Student: The target is a DUF3805 domain-containing protein from a Cellvibrionales bacterium. Its site spans several strands and a helix, mixing acidic and hydrophobic side chains.

Target sequence: MSMVQTEWWCLELPDEWSAEMEDDCVTISDCDGVSEIDITVVRKEGGDVDESDLKQFAEDLIADGLQGEAVSAGMASGLLFAYDDDDGAWREWYLGCHSLLIYITYNTEAEHKGLDDAMVDDIISTLVVLEESDLDSDLDSDLESDLESDENSDDE

Starting minibinder: RRFLAALFRYFREEAATMKTRREARELFHALLIVLFNKWNPPSEAKAREIFEEALELFRRRRRRRR

Tutor: All structures and outcomes here are computed predictions, untested by experiment. Each step mutates the parent, the best binder so far.

Student: What comes of F to L at position 28 with H to F at position 29?

Tutor: The pair scores below the parent. In the binder's second helix, L28 loses target F57, while F29 cannot make histidine's hydrogen bonds to target T40 and T105. Either loss could matter.

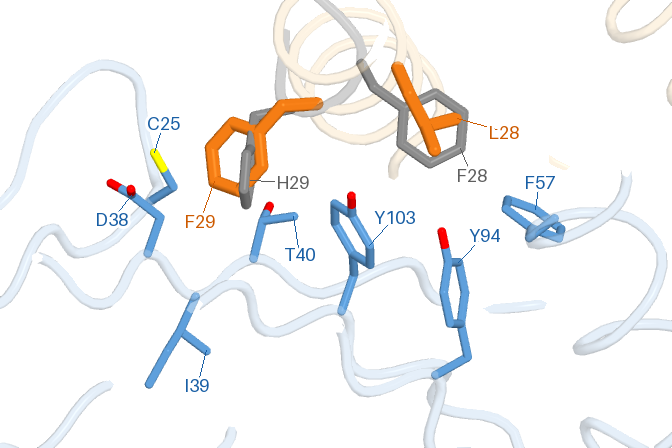
F to L at position 28 and H to F at position 29, old side chains gray and new orange, with target residues including T40, F57 and Y103 in blue. The close-ups each come from a single predicted structure, whose polar contacts are dashed; the text follows the consensus of the predictions, so the two can differ.

Student: And R to W at position 22 with N to R at position 40?

Tutor: That also scores below. Binder W22 still meets target W90 but gives up the salt bridge to target E36 and hydrogen bond to N107. Loop position 40 only grazes the target either way.

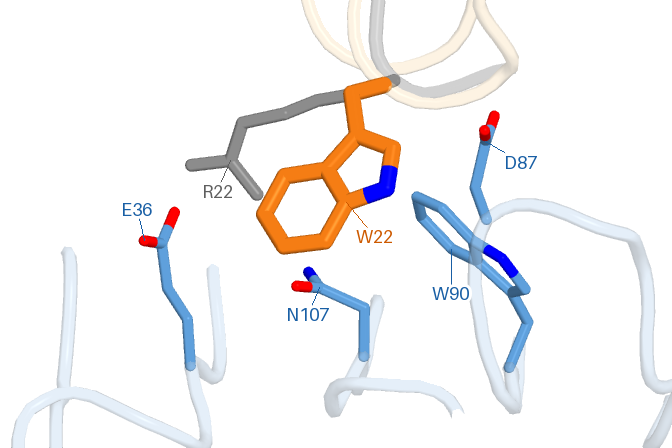
R to W at position 22, with target E36, W90 and N107.

Student: What about I to T at position 33?

Tutor: It scores above the parent and is kept. This second-helix residue shifts from target C25 to D23, where a small polar side chain plausibly suits the acidic loop.

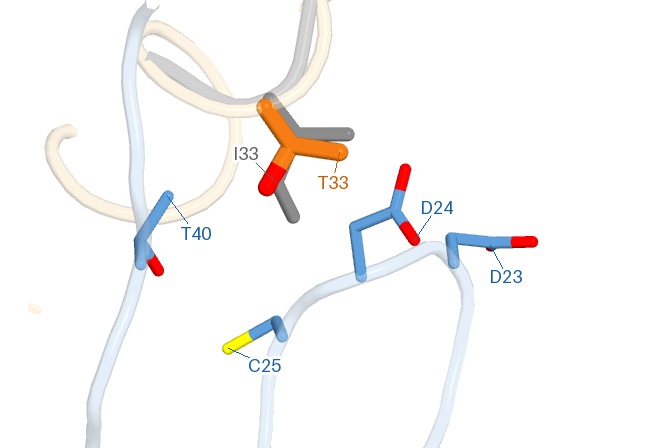
I to T at position 33, with target D23 and C25.

Student: N to D at position 37 and K to Q at position 38?

Tutor: Together they score above, and both carry forward. Binder loop residues F36 and W39 gain hydrogen bonds to the backbone of target R43, perhaps offsetting D37's closeness to the like-charged target E45. Position 38 has no lasting contact before or after.

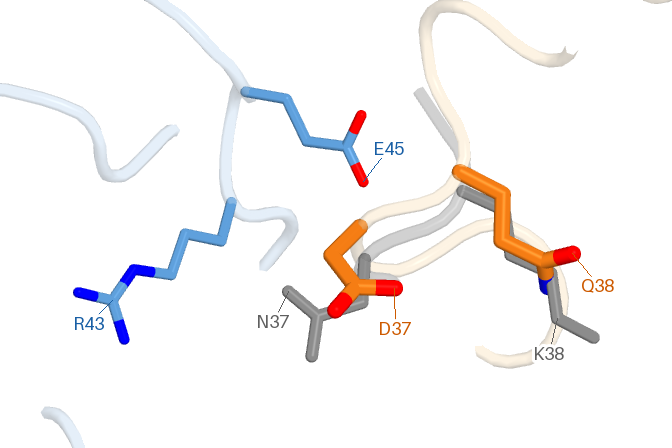
N to D at position 37 and K to Q at position 38, with target R43 and E45.

Student: How about L to A at position 4, R to L at position 25 and L to V at position 32?

Tutor: This scores far below the parent. Binder L25 forfeits salt bridges to target D60 and E92, A4 hardly reaches target Q56, and V32 loses target Y103. The blame cannot be apportioned.

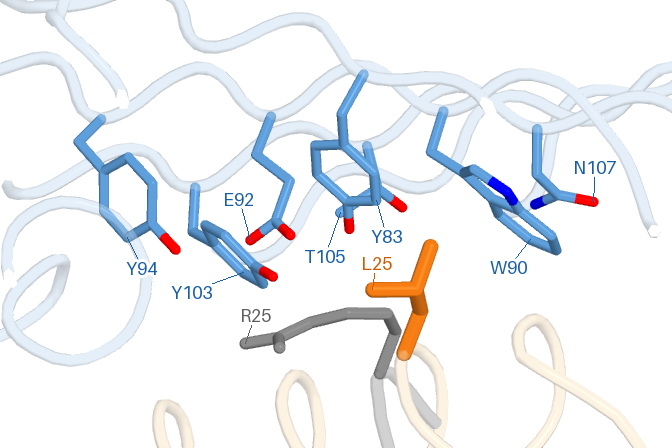
R to L at position 25, with target W90, E92 and Y103.

Student: R to M at position 1, W to Y at position 39 and R to M at position 61?

Tutor: The trio scores far below. Binder W39 nestles among target V42, R43, K44, D53, F57 and L101, whereas tyrosine merely brushes E45, probably the main cost. Binder M61 also loses target C25, while position 1 stays peripheral.

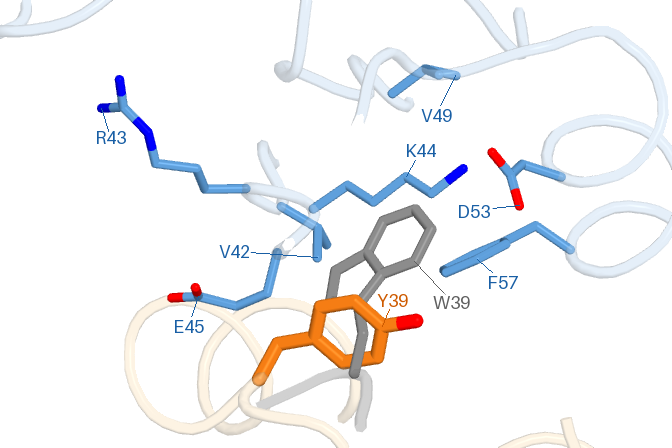
W to Y at position 39, with target V42, E45 and F57.

Student: What follows from F to N at position 8 with R to W at position 22?

Tutor: A score far below the parent's. In the binder's first helix, N8 trades packing against target Q56, F57 and E59 for a hydrogen bond to E59. Binder W22 again sacrifices arginine's polar bonds.

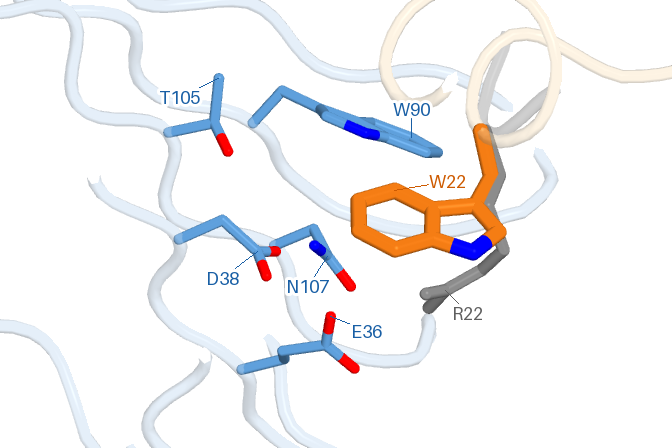
R to W at position 22, with target E36 and N107.

Student: R to H at position 22, L to V at position 32 and R to V at position 65?

Tutor: These score far below too. Both binder arginines lose salt bridges to target E36, and the shorter V32 misses target Y103, so charge pairing and packing may both suffer.

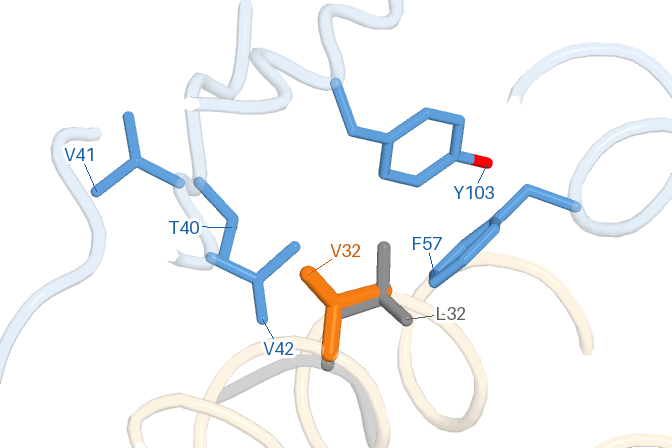
L to V at position 32, with target V42, F57 and Y103.

Student: And R to I at position 21 with L to H at position 57?

Tutor: It scores below the parent. Binder I21 keeps target Y83, D85 and W90 as neighbors, and H57 leans more on target D23. Removing positive charge near an aspartate may hurt, but the contacts explain little.

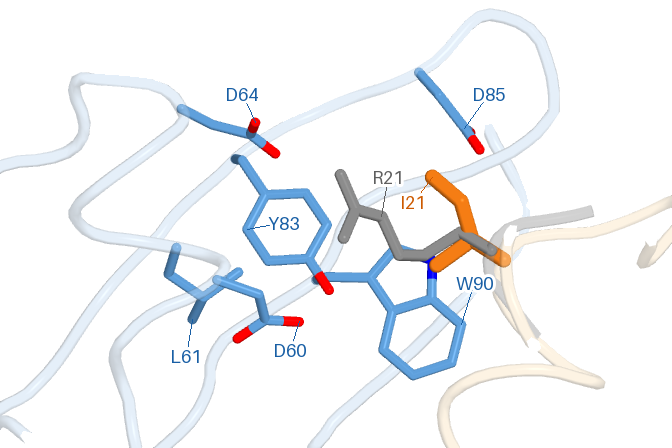
R to I at position 21, with target Y83, D85 and W90.

Student: What does W to I at position 39 do alone?

Tutor: It scores far below. Isoleucine leaves the tryptophan's pocket and only skims target E45, while binder F36 loses its backbone bond to target R43. The large indole ring appears to anchor this loop.

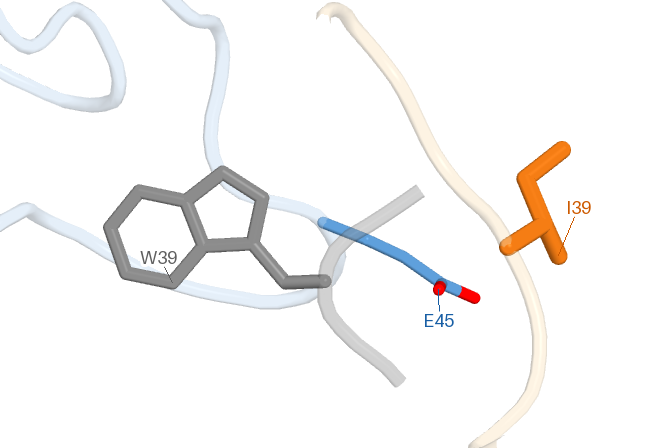
W to I at position 39, with the old binder overlaid on the new pose near target E45.

Student: And L to F at position 32?

Tutor: Phenylalanine scores below leucine. It adds contacts with target T40 and L101, but the binder's loop loses its hydrogen bonds to the backbone of target R43. The extra bulk may displace that loop.

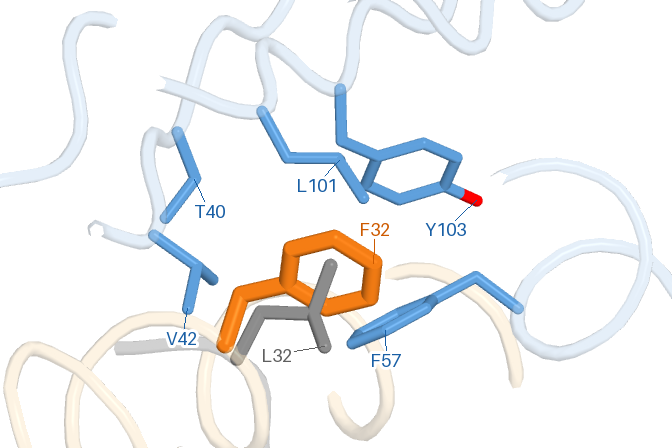
L to F at position 32, with target T40, F57 and L101.

Student: E to R at position 26, F to N at position 36 and F to L at position 51?

Tutor: This scores above the parent and replaces it. Position 26, previously unengaged, now forms a salt bridge with target E36, taking over from binder R22. Binder N36 sheds packing against target W8 and V41 and the backbone bond to R43, and position 51 stays off the interface. The charge reversal plausibly helps on this acidic surface, though no variant isolates it.

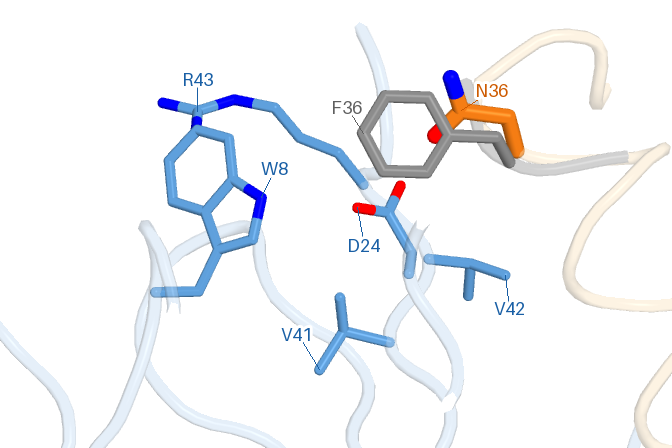
F to N at position 36, with target W8, V41 and R43.

Student: How does R to K at position 22 fare with L to F at position 32?

Tutor: It scores below the new parent. Binder K22 pairs with target E36 but loses N107, and F32 adds target T40 and V42. That phenylalanine hurts alone in an earlier parent, so lysine may not be responsible.

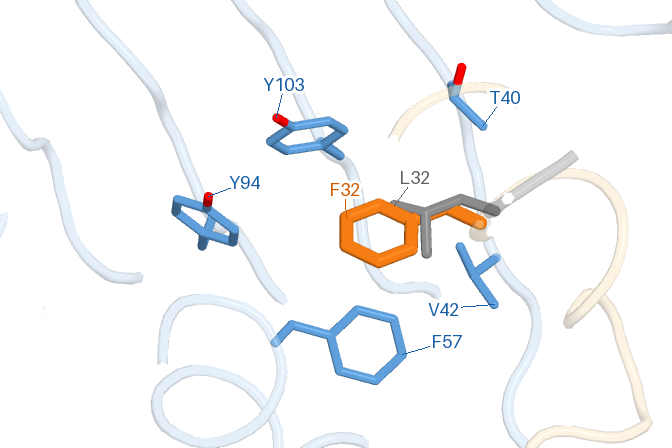
L to F at position 32, with target T40, V42 and Y103.

Student: R to S at position 1, R to Y at position 26 and F to Y at position 58?

Tutor: The set scores below. Binder Y26 replaces the salt bridge to target E36 with a hydrogen bond and packing, suggesting that charge matters here. Binder S1 keeps its backbone bond to target Q56, and position 58 remains unengaged.

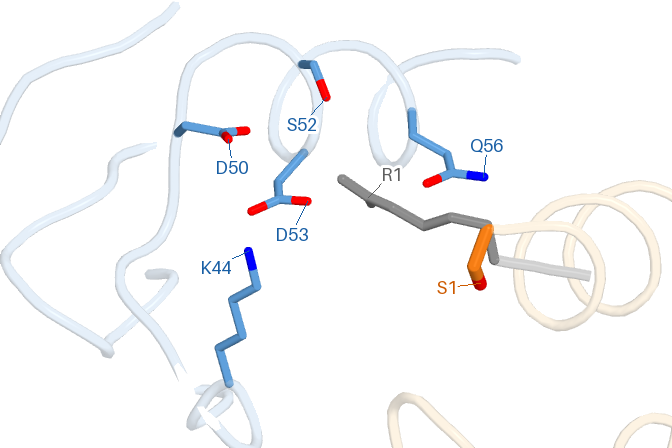
R to S at position 1, with target D53 and Q56.

Student: What about F to K at position 28 with L to F at position 32?

Tutor: Its score falls below the parent's, although binder K28 gains a salt bridge to target D60 and hydrogen bonds to target Y94 and the F57 backbone. Binder F32 adds target V42 and Y94. Crowding, or the cost of burying lysine, may outweigh those gains.

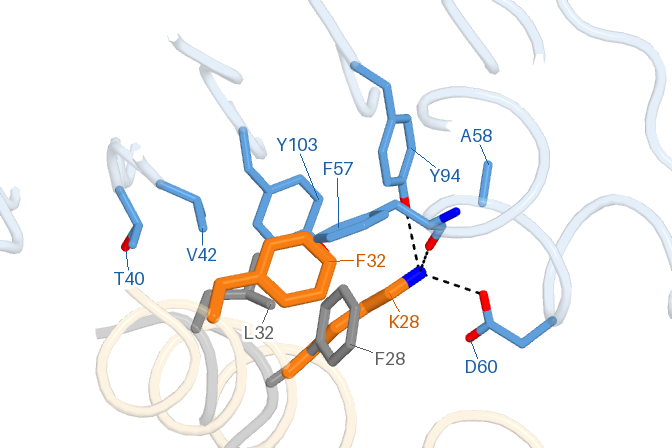
F to K at position 28 and L to F at position 32, with target F57, D60 and Y94.

Student: F to R at position 8 and R to N at position 60?

Tutor: They score far below. Binder R8 takes over R12's salt bridge to target E59 but abandons target Q56 and F57. In the binder's third helix, N60 loses salt bridges to target E22 and D23.

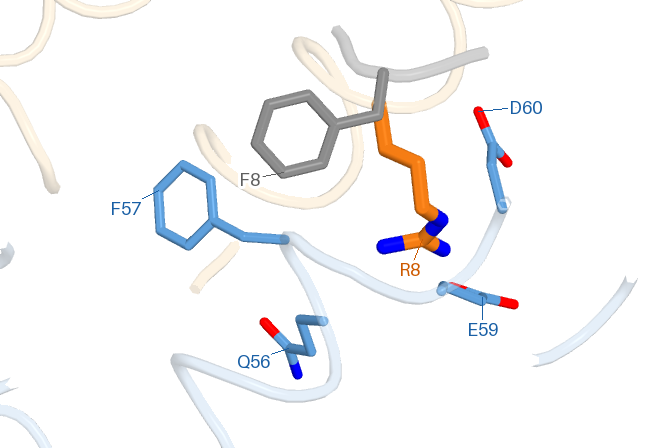
F to R at position 8, with target Q56, F57 and E59.

Student: And L to I at position 55?

Tutor: It scores about level, so the parent stays. Neither side chain at this third-helix position holds a contact with the target.

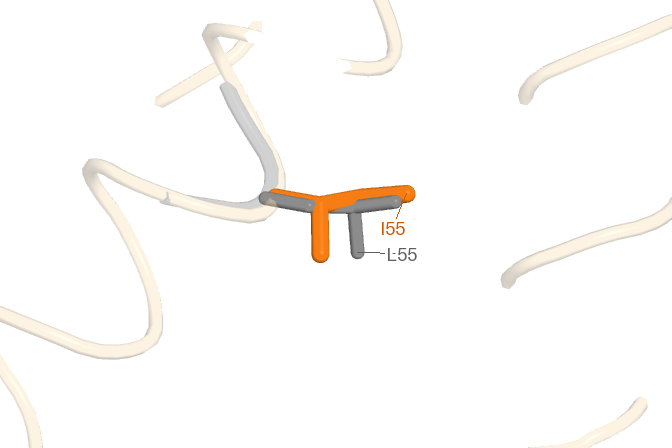
L to I at position 55, with no target residue close enough to draw.

Student: L to Q at position 4 with F to N at position 28?

Tutor: That scores far below the parent. Binder Q4 hydrogen-bonds to target Q56 but loses F57, and binder N28 adds a hydrogen bond to target Y103. Amides seem poor substitutes for hydrophobic cover here.

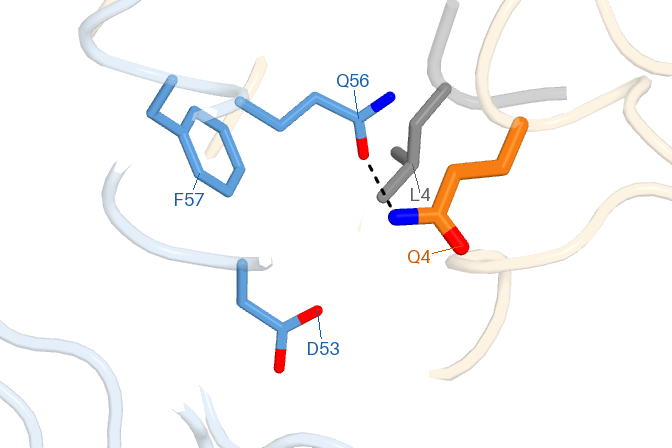
L to Q at position 4, with target Q56 and F57.

Student: L to M at position 35, D to S at position 37 and W to Y at position 39?

Tutor: The result scores far below. Binder M35 keeps target F57, and S37 removes the like charge near target E45, but Y39 again vacates the pocket, the likeliest cause.

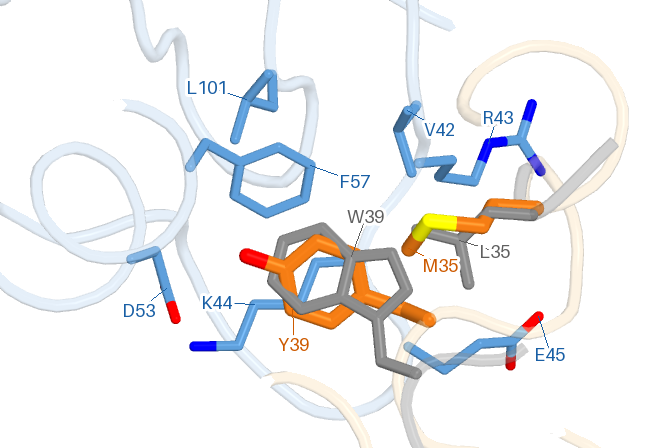
W to Y at position 39 and L to M at position 35, with target V42, F57 and L101.

Student: Which design is best overall?

Tutor: The one carrying T33, D37, Q38, R26, N36 and L51. It scores far above the start, with a confidently predicted interface.

Its sequence: RRFLAALFRYFREEAATMKTRREARRLFHALLTVLNDQWNPPSEAKAREILEEALELFRRRRRRRR

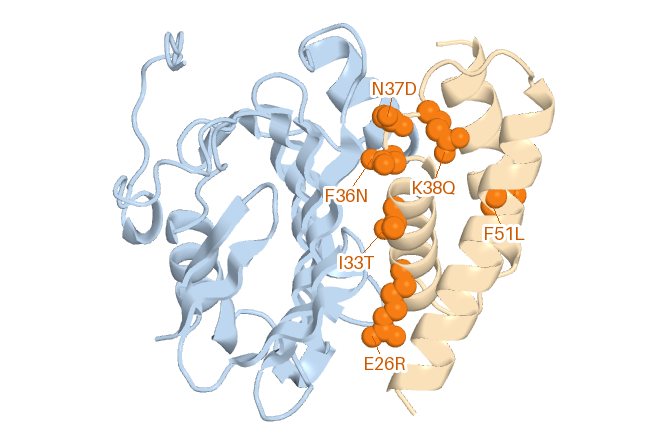
The final complex, target pale blue and binder pale orange, with side chains that differ from the start as orange spheres.

Student: So what does this target want from a binder?

Tutor: The predictions favor a hydrophobic center flanked by positive charge. The clearest preferences are binder W39, in the pocket by target V42, F57 and L101, and a medium-sized leucine at position 32, with threonine preferred to isoleucine at 33.

The other evidence comes from combined mutations, so it is less certain. It favors hydrophobic binder L4, F8 and F28 against target F57 and Y103, and a hydrogen-bonding H29 facing target T40 and T105. Around them, binder arginines meet the target's acids: 21 and 25 at E92, 26 and 65 at E36, and 60, 61 and 64 at E22. Binder R22 lies against target W90 and bonds to N107.

The predictions argue against shrinking the tryptophan, resizing position 32, making the hydrophobic contacts polar or stripping the paired arginines, even when the replacement brings new contacts.